The site on this N-acetyltransferase posed a mixed chemical problem. Its strands and loops presented backbone hydrogen-bonding groups, aromatic and aliphatic side chains, and charges of both signs. A binder had to cover that surface while making up for the water it displaced from the polar groups.

The target sequence was: MMVQKQVWHRRTRYLIVTQNAATVQLELYKEPQDPDGVTAFICCLWVNEEERKHGHAGRLLDRAEEIAAREGHKRVHLEWCSLDSPQWVLEWYLRRGYEEQEFGHNSSLLVKELNQIK

The starting design, a 64-residue minibinder, was: QNFSKEFLKELKELLDFAAKMQKKFKEQGKNKKYVAELDKKEGPPQEITAELPGDTVELPIPPQ

All structures and binding outcomes described here came from a predictive model, and none was measured. The binder met the target with two helices and a strand. Each variant was made from the best design so far, termed the baseline, and compared with it.

The first variant carried L52T, at a binder strand position where leucine lay against target M2. The predicted effect was negative. Threonine still reached M2, but a hydrogen bond between binder E13 and target Q19 disappeared. The shorter, more polar side chain probably covered the methionine less well.

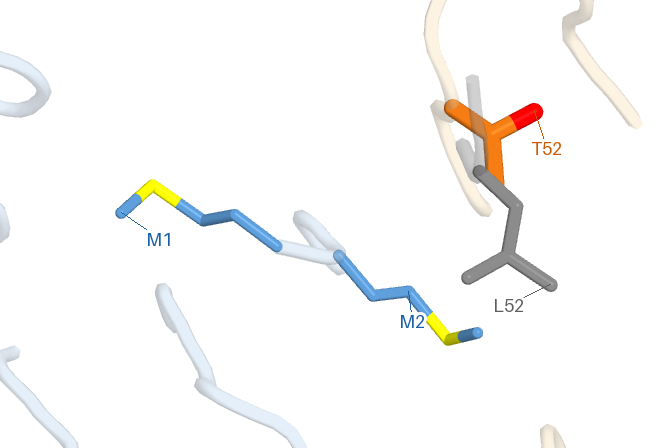
L52T beside target M1 and M2, with the old side chain gray, the new one orange and target residues blue. Each close-up shows one of several predicted models, with close polar atoms joined by dashes; some don't hold up in repeat predictions, and the text doesn't count them.

K32G replaced a loop lysine that made no lasting contact with the target. This variant was more likely to bind, by the model, and became the baseline. Glycine only grazed target F41, while binder K30 gained a salt bridge to target D84 and binder F25 lost contact with target T23. Glycine's backbone freedom may have let the loop settle more comfortably.

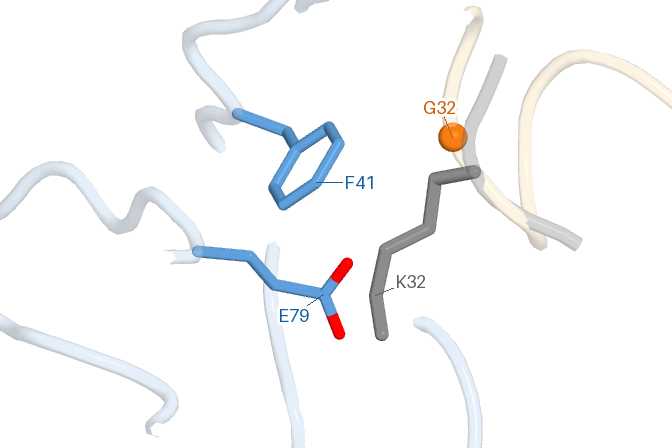
K32G with target F41 and E79.

In the first helix, L15M altered a binder leucine that rested on target M2 and Q4. The replacement was expected to reduce affinity. Methionine kept only the M2 contact, and the salt bridge from binder E51 to target R63 was lost. A branched, less flexible side chain apparently fitted this space better.

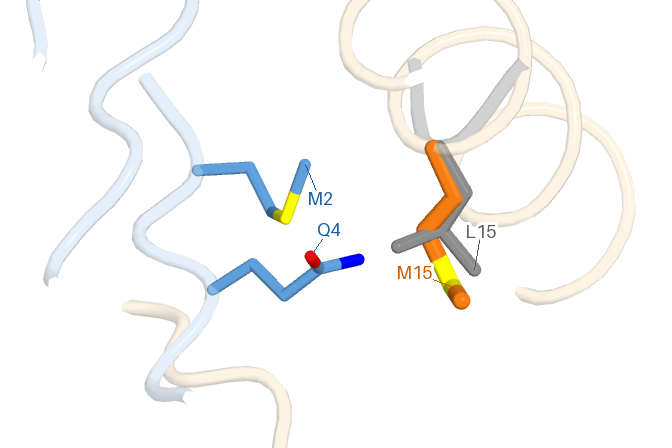
L15M with target M2 and Q4.

E42K reversed the charge of a second-helix glutamate that formed salt bridges with target R10 and R11. It was computed to be strongly unfavorable. The lysine lay against target W8, close to the positive charges of R11 and R13, and binder P44 lost its backbone hydrogen bond to W8. Exchanging attraction for repulsion was the likely cause.

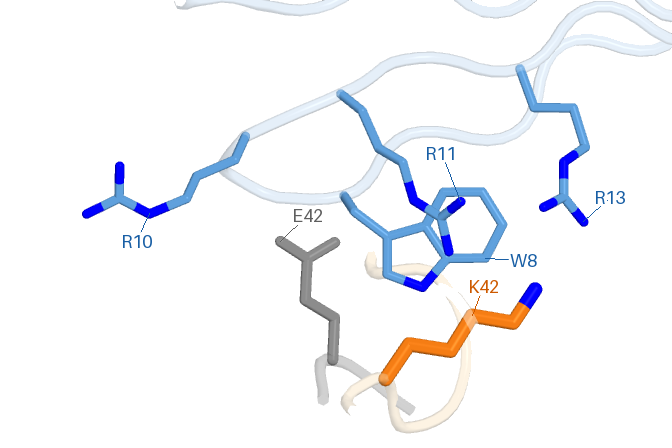
E42K among target W8, R10, R11 and R13.

The next variant combined F25L, K30R and E42K. In the baseline, binder F25 contacted target C44 and W46, K30 paired with target D84, and E42 with target R10 and R11. The predicted effect was large and negative. Leucine retained C44 alone, arginine touched target C81 instead of D84, and lysine again approached R11 and R13. Since the charge reversal could account for the result by itself, the other replacements could not be judged.

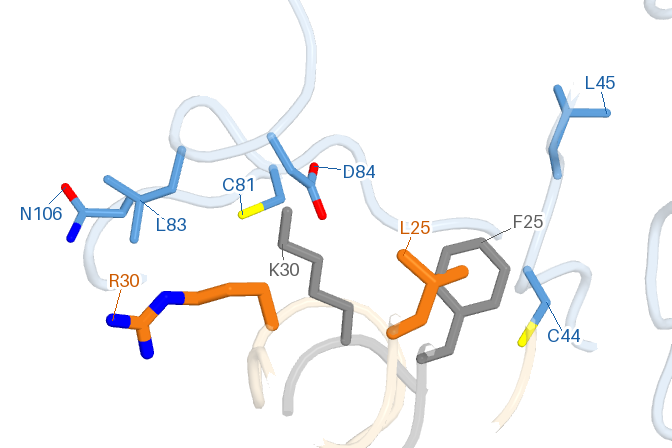
K30R and F25L, with the old binder overlaid on the new pose, near target C44, C81 and D84.

V35S changed a second-helix valine that sat against target E27. It was expected to enhance affinity and joined K32G in the baseline. The serine formed hydrogen bonds with target Q25 and E27, and binder K33 gained a salt bridge to target E79. A hydroxyl plausibly suited these polar neighbors, to which valine's methyl groups could offer no hydrogen bond.

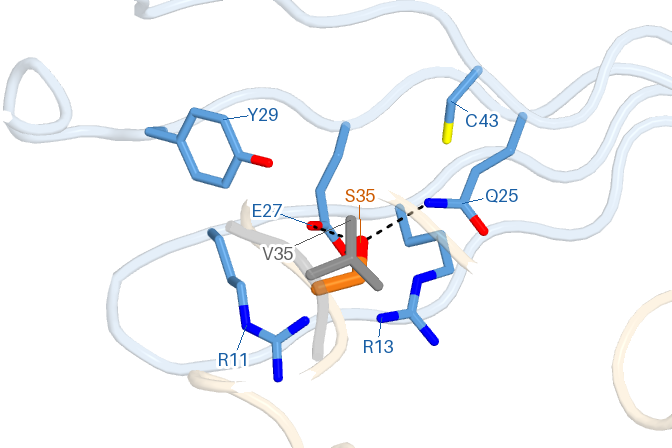
V35S with nearby target residues, including Q25 and E27.

S35G, Q46M and A50G were then introduced together. Binder S35 had bonded to target Q25 and E27, Q46 had paired through its backbone with target V7, and A50 had lightly touched target M2, V3 and Q4. By the model, this variant was much less likely to bind. The serine's hydrogen bonds vanished and G50 only brushed V3 and Q4, while methionine kept the backbone pairing and reached target W8 and H9. Either glycine might have loosened its helix or strand, but this variant could not apportion the loss.

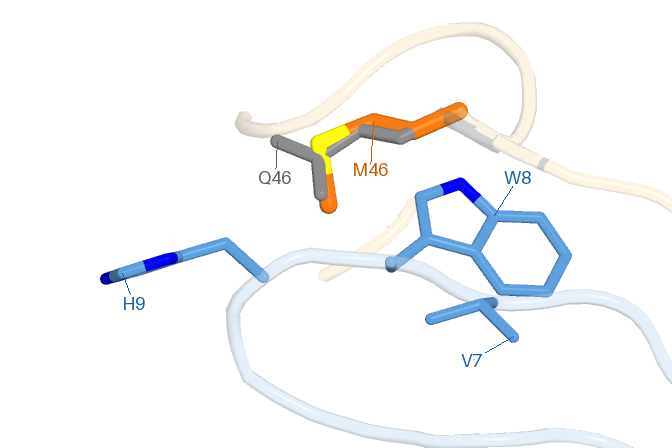
Q46M with target V7, W8 and H9.

Q46L placed leucine at the strand position whose backbone bonded to target V7. The predicted effect was neutral, and the baseline was retained. Leucine preserved the pairing and added contacts with target W8 and H9. The position seemed to contribute mainly through its backbone, with little to gain from extra hydrophobic surface.

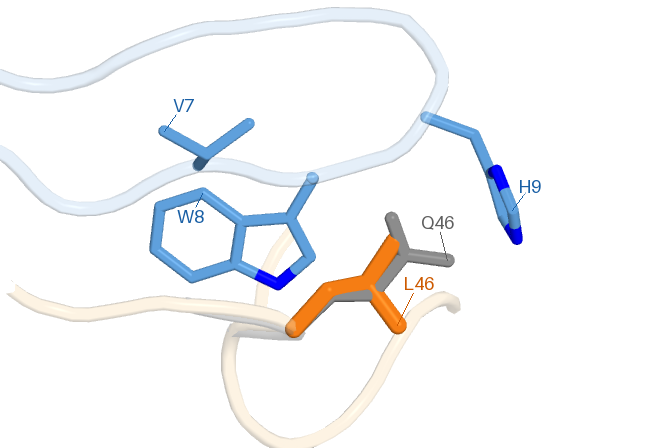
Q46L with target V7, W8 and H9.

F17D substituted aspartate for a first-helix phenylalanine that lay against target V17, A22 and W46. This was expected to hurt considerably. Aspartate held no persistent contact with the target. The replacement presumably left a hydrophobic patch uncovered and put beside it a charge that is costly to remove from water.

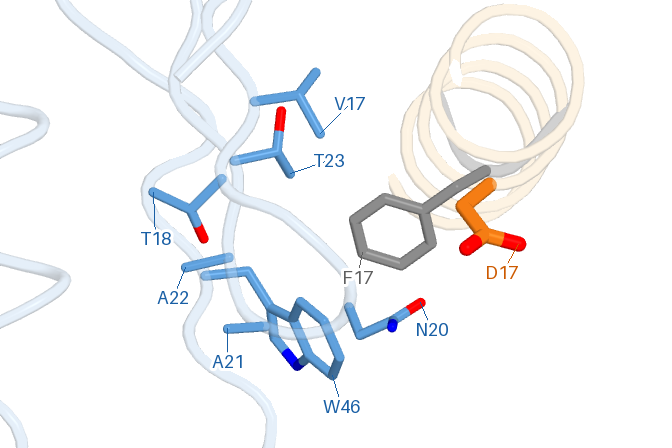
F17D with surrounding target residues, including V17, A22 and W46.

Farther along that helix, F25Q replaced the ring that contacted target C44 and W46. The variant was computed to be unfavorable. Glutamine stayed against C44 and formed a hydrogen bond to its backbone, but the W46 contact was lost, as was the salt bridge between binder K30 and target D84. The new polar bond evidently did not repay the loss of a nonpolar ring against tryptophan.

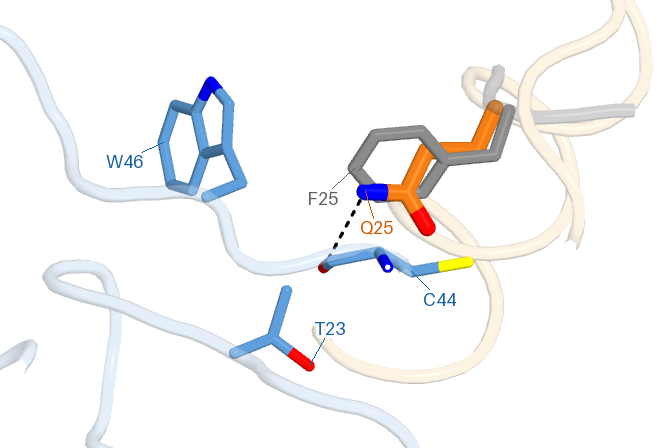
F25Q with target T23, C44 and W46.

L38I exchanged a second-helix leucine, lodged against target R11 and Y29, for its isomer. The model rated this variant less likely to bind. Isoleucine touched the same residues, but binder S35 lost its hydrogen bond to target Q25. Branching nearer the backbone, which helices accommodate less readily, may have disturbed the local fit.

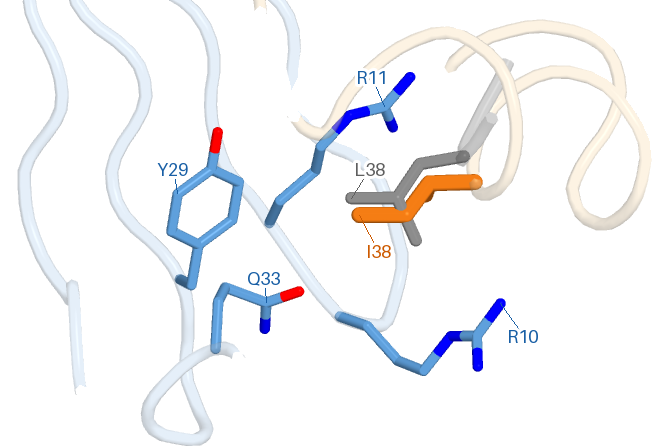
L38I with target R10, R11, Y29 and Q33.

A18I enlarged a first-helix alanine that had only marginal contact with target M2 and V17. Predicted affinity was essentially unchanged, so alanine was kept. Isoleucine settled against target M2, L15 and V17. There was apparently room for a larger side chain, although the contacts did not explain why filling it brought no benefit.

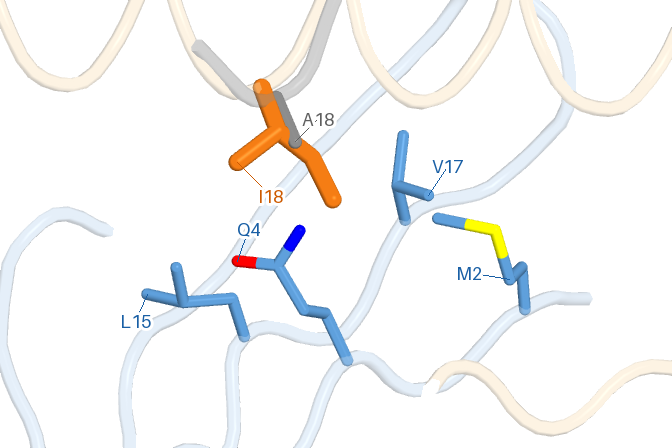
A18I with target M2, Q4, L15 and V17.

L38Q put a polar side chain in place of the leucine adjoining target R11 and Y29. The replacement was expected to hurt. Glutamine remained against R11 and made hydrogen bonds to it and to target Q33, but no longer contacted Y29. Taken with L38I, this suggested that both the shape and the nonpolar character of leucine mattered.

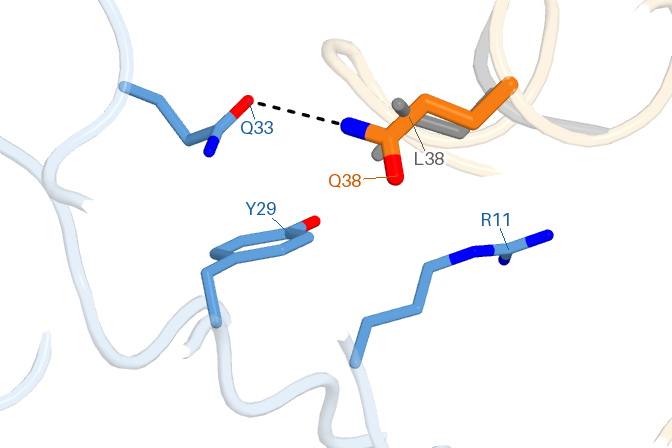
L38Q with target R11, Y29 and Q33.

A50G, now made alone, removed the methyl group of a strand residue in slight contact with target M2, V3 and Q4. A large reduction in affinity was predicted. Glycine kept only a faint contact with V3. So little contact was at stake that the likelier cause was greater flexibility between binder T49 and E51, whose backbones both paired with the target. This replacement would have sufficed to explain the earlier result with S35G and Q46M.

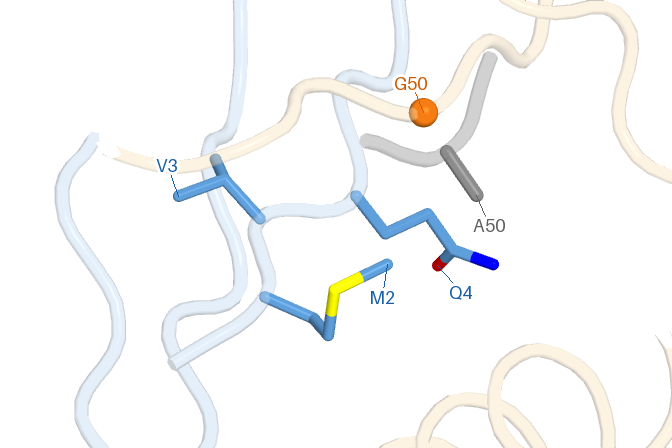
A50G with target M2, V3 and Q4.

F25Y added a hydroxyl to the binder ring that rested on target C44 and W46. Its predicted effect was negative. Tyrosine retained both neighbors, so the contacts offered no clear explanation. A cost for partly burying a polar group would be consistent with both this variant and F25Q.

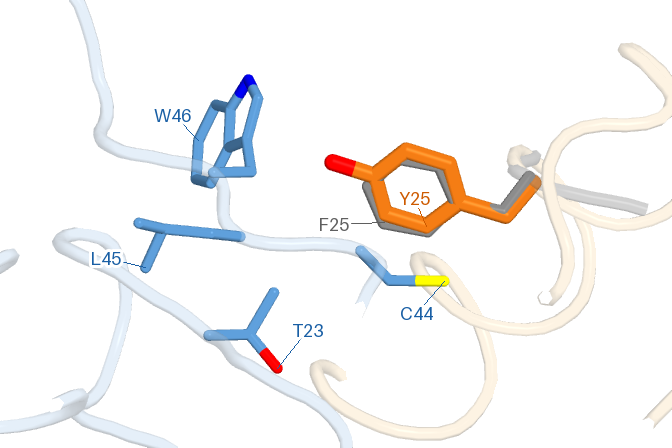
F25Y with target T23, C44, L45 and W46.

Another variant combined N31Q, E47K and P53K. Binder loop residue N31 had skimmed target Q25 and C44, strand residue E47 had paired through its backbone with target V7, and loop residue P53 had grazed target M1. The combination was computed to be strongly favorable and became the baseline. Little changed at the interface: Q31 brushed C44, K47 kept the backbone pairing, K53 brushed M1, and binder F17 gained contact with target N20. The more positive charge or altered loop conformations may have contributed, but the contacts did not explain the gain, and no replacement could be credited individually.

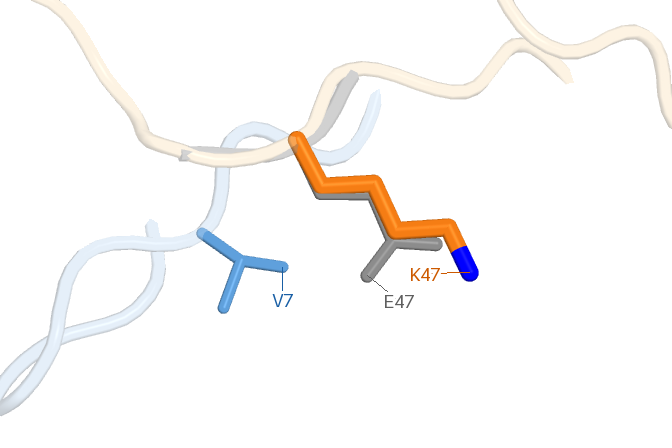
E47K beside target V7.

That variant was the best design overall, carrying N31Q, K32G, V35S, E47K and P53K. Its interface was modelled with confidence, and it was predicted to be far more likely to bind than the starting design.

Its sequence was: QNFSKEFLKELKELLDFAAKMQKKFKEQGKQGKYSAELDKKEGPPQKITAELKGDTVELPIPPQ

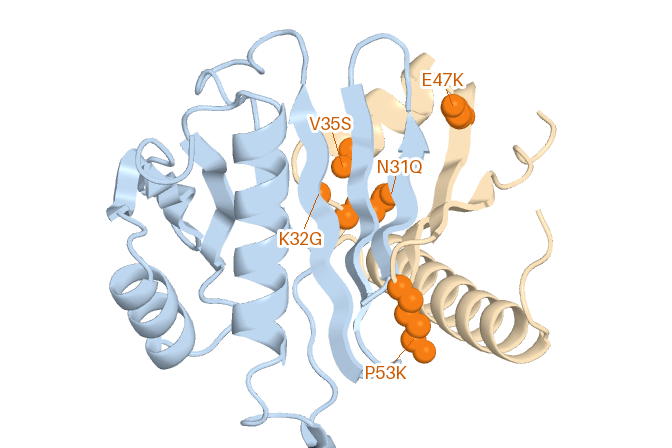
The final complex, with the target pale blue, the binder pale orange and side chains that differed from the start as orange spheres.

On the binder's first helix, the predictions favored nonpolar side chains: phenylalanine at 17 and 25 around target W46, and leucine at 15 against target M2 and Q4. The second helix called for more varied chemistry, with serine at 35 to bond with target Q25 and E27, leucine at 38 against target R11 and Y29, and glutamate at 42 to pair with R11. Glycine was preferred to lysine in the preceding loop, at 32. The binder strand paired its backbone with target V3, K5 and V7 and fared better with alanine at 50 and leucine at 52, whereas positions 46 and 18 tolerated more hydrophobic side chains without gain. Glutamine at 31 and lysines at 47 and 53 were supported only as a set.

The predictions weighed most heavily against a positive charge facing the target's arginines, an acid in place of binder F17, and glycine within the pairing strand. They also disfavored trading nonpolar contact for hydrogen bonds at binder positions 25 and 38, where even conservative replacements were expected to reduce affinity.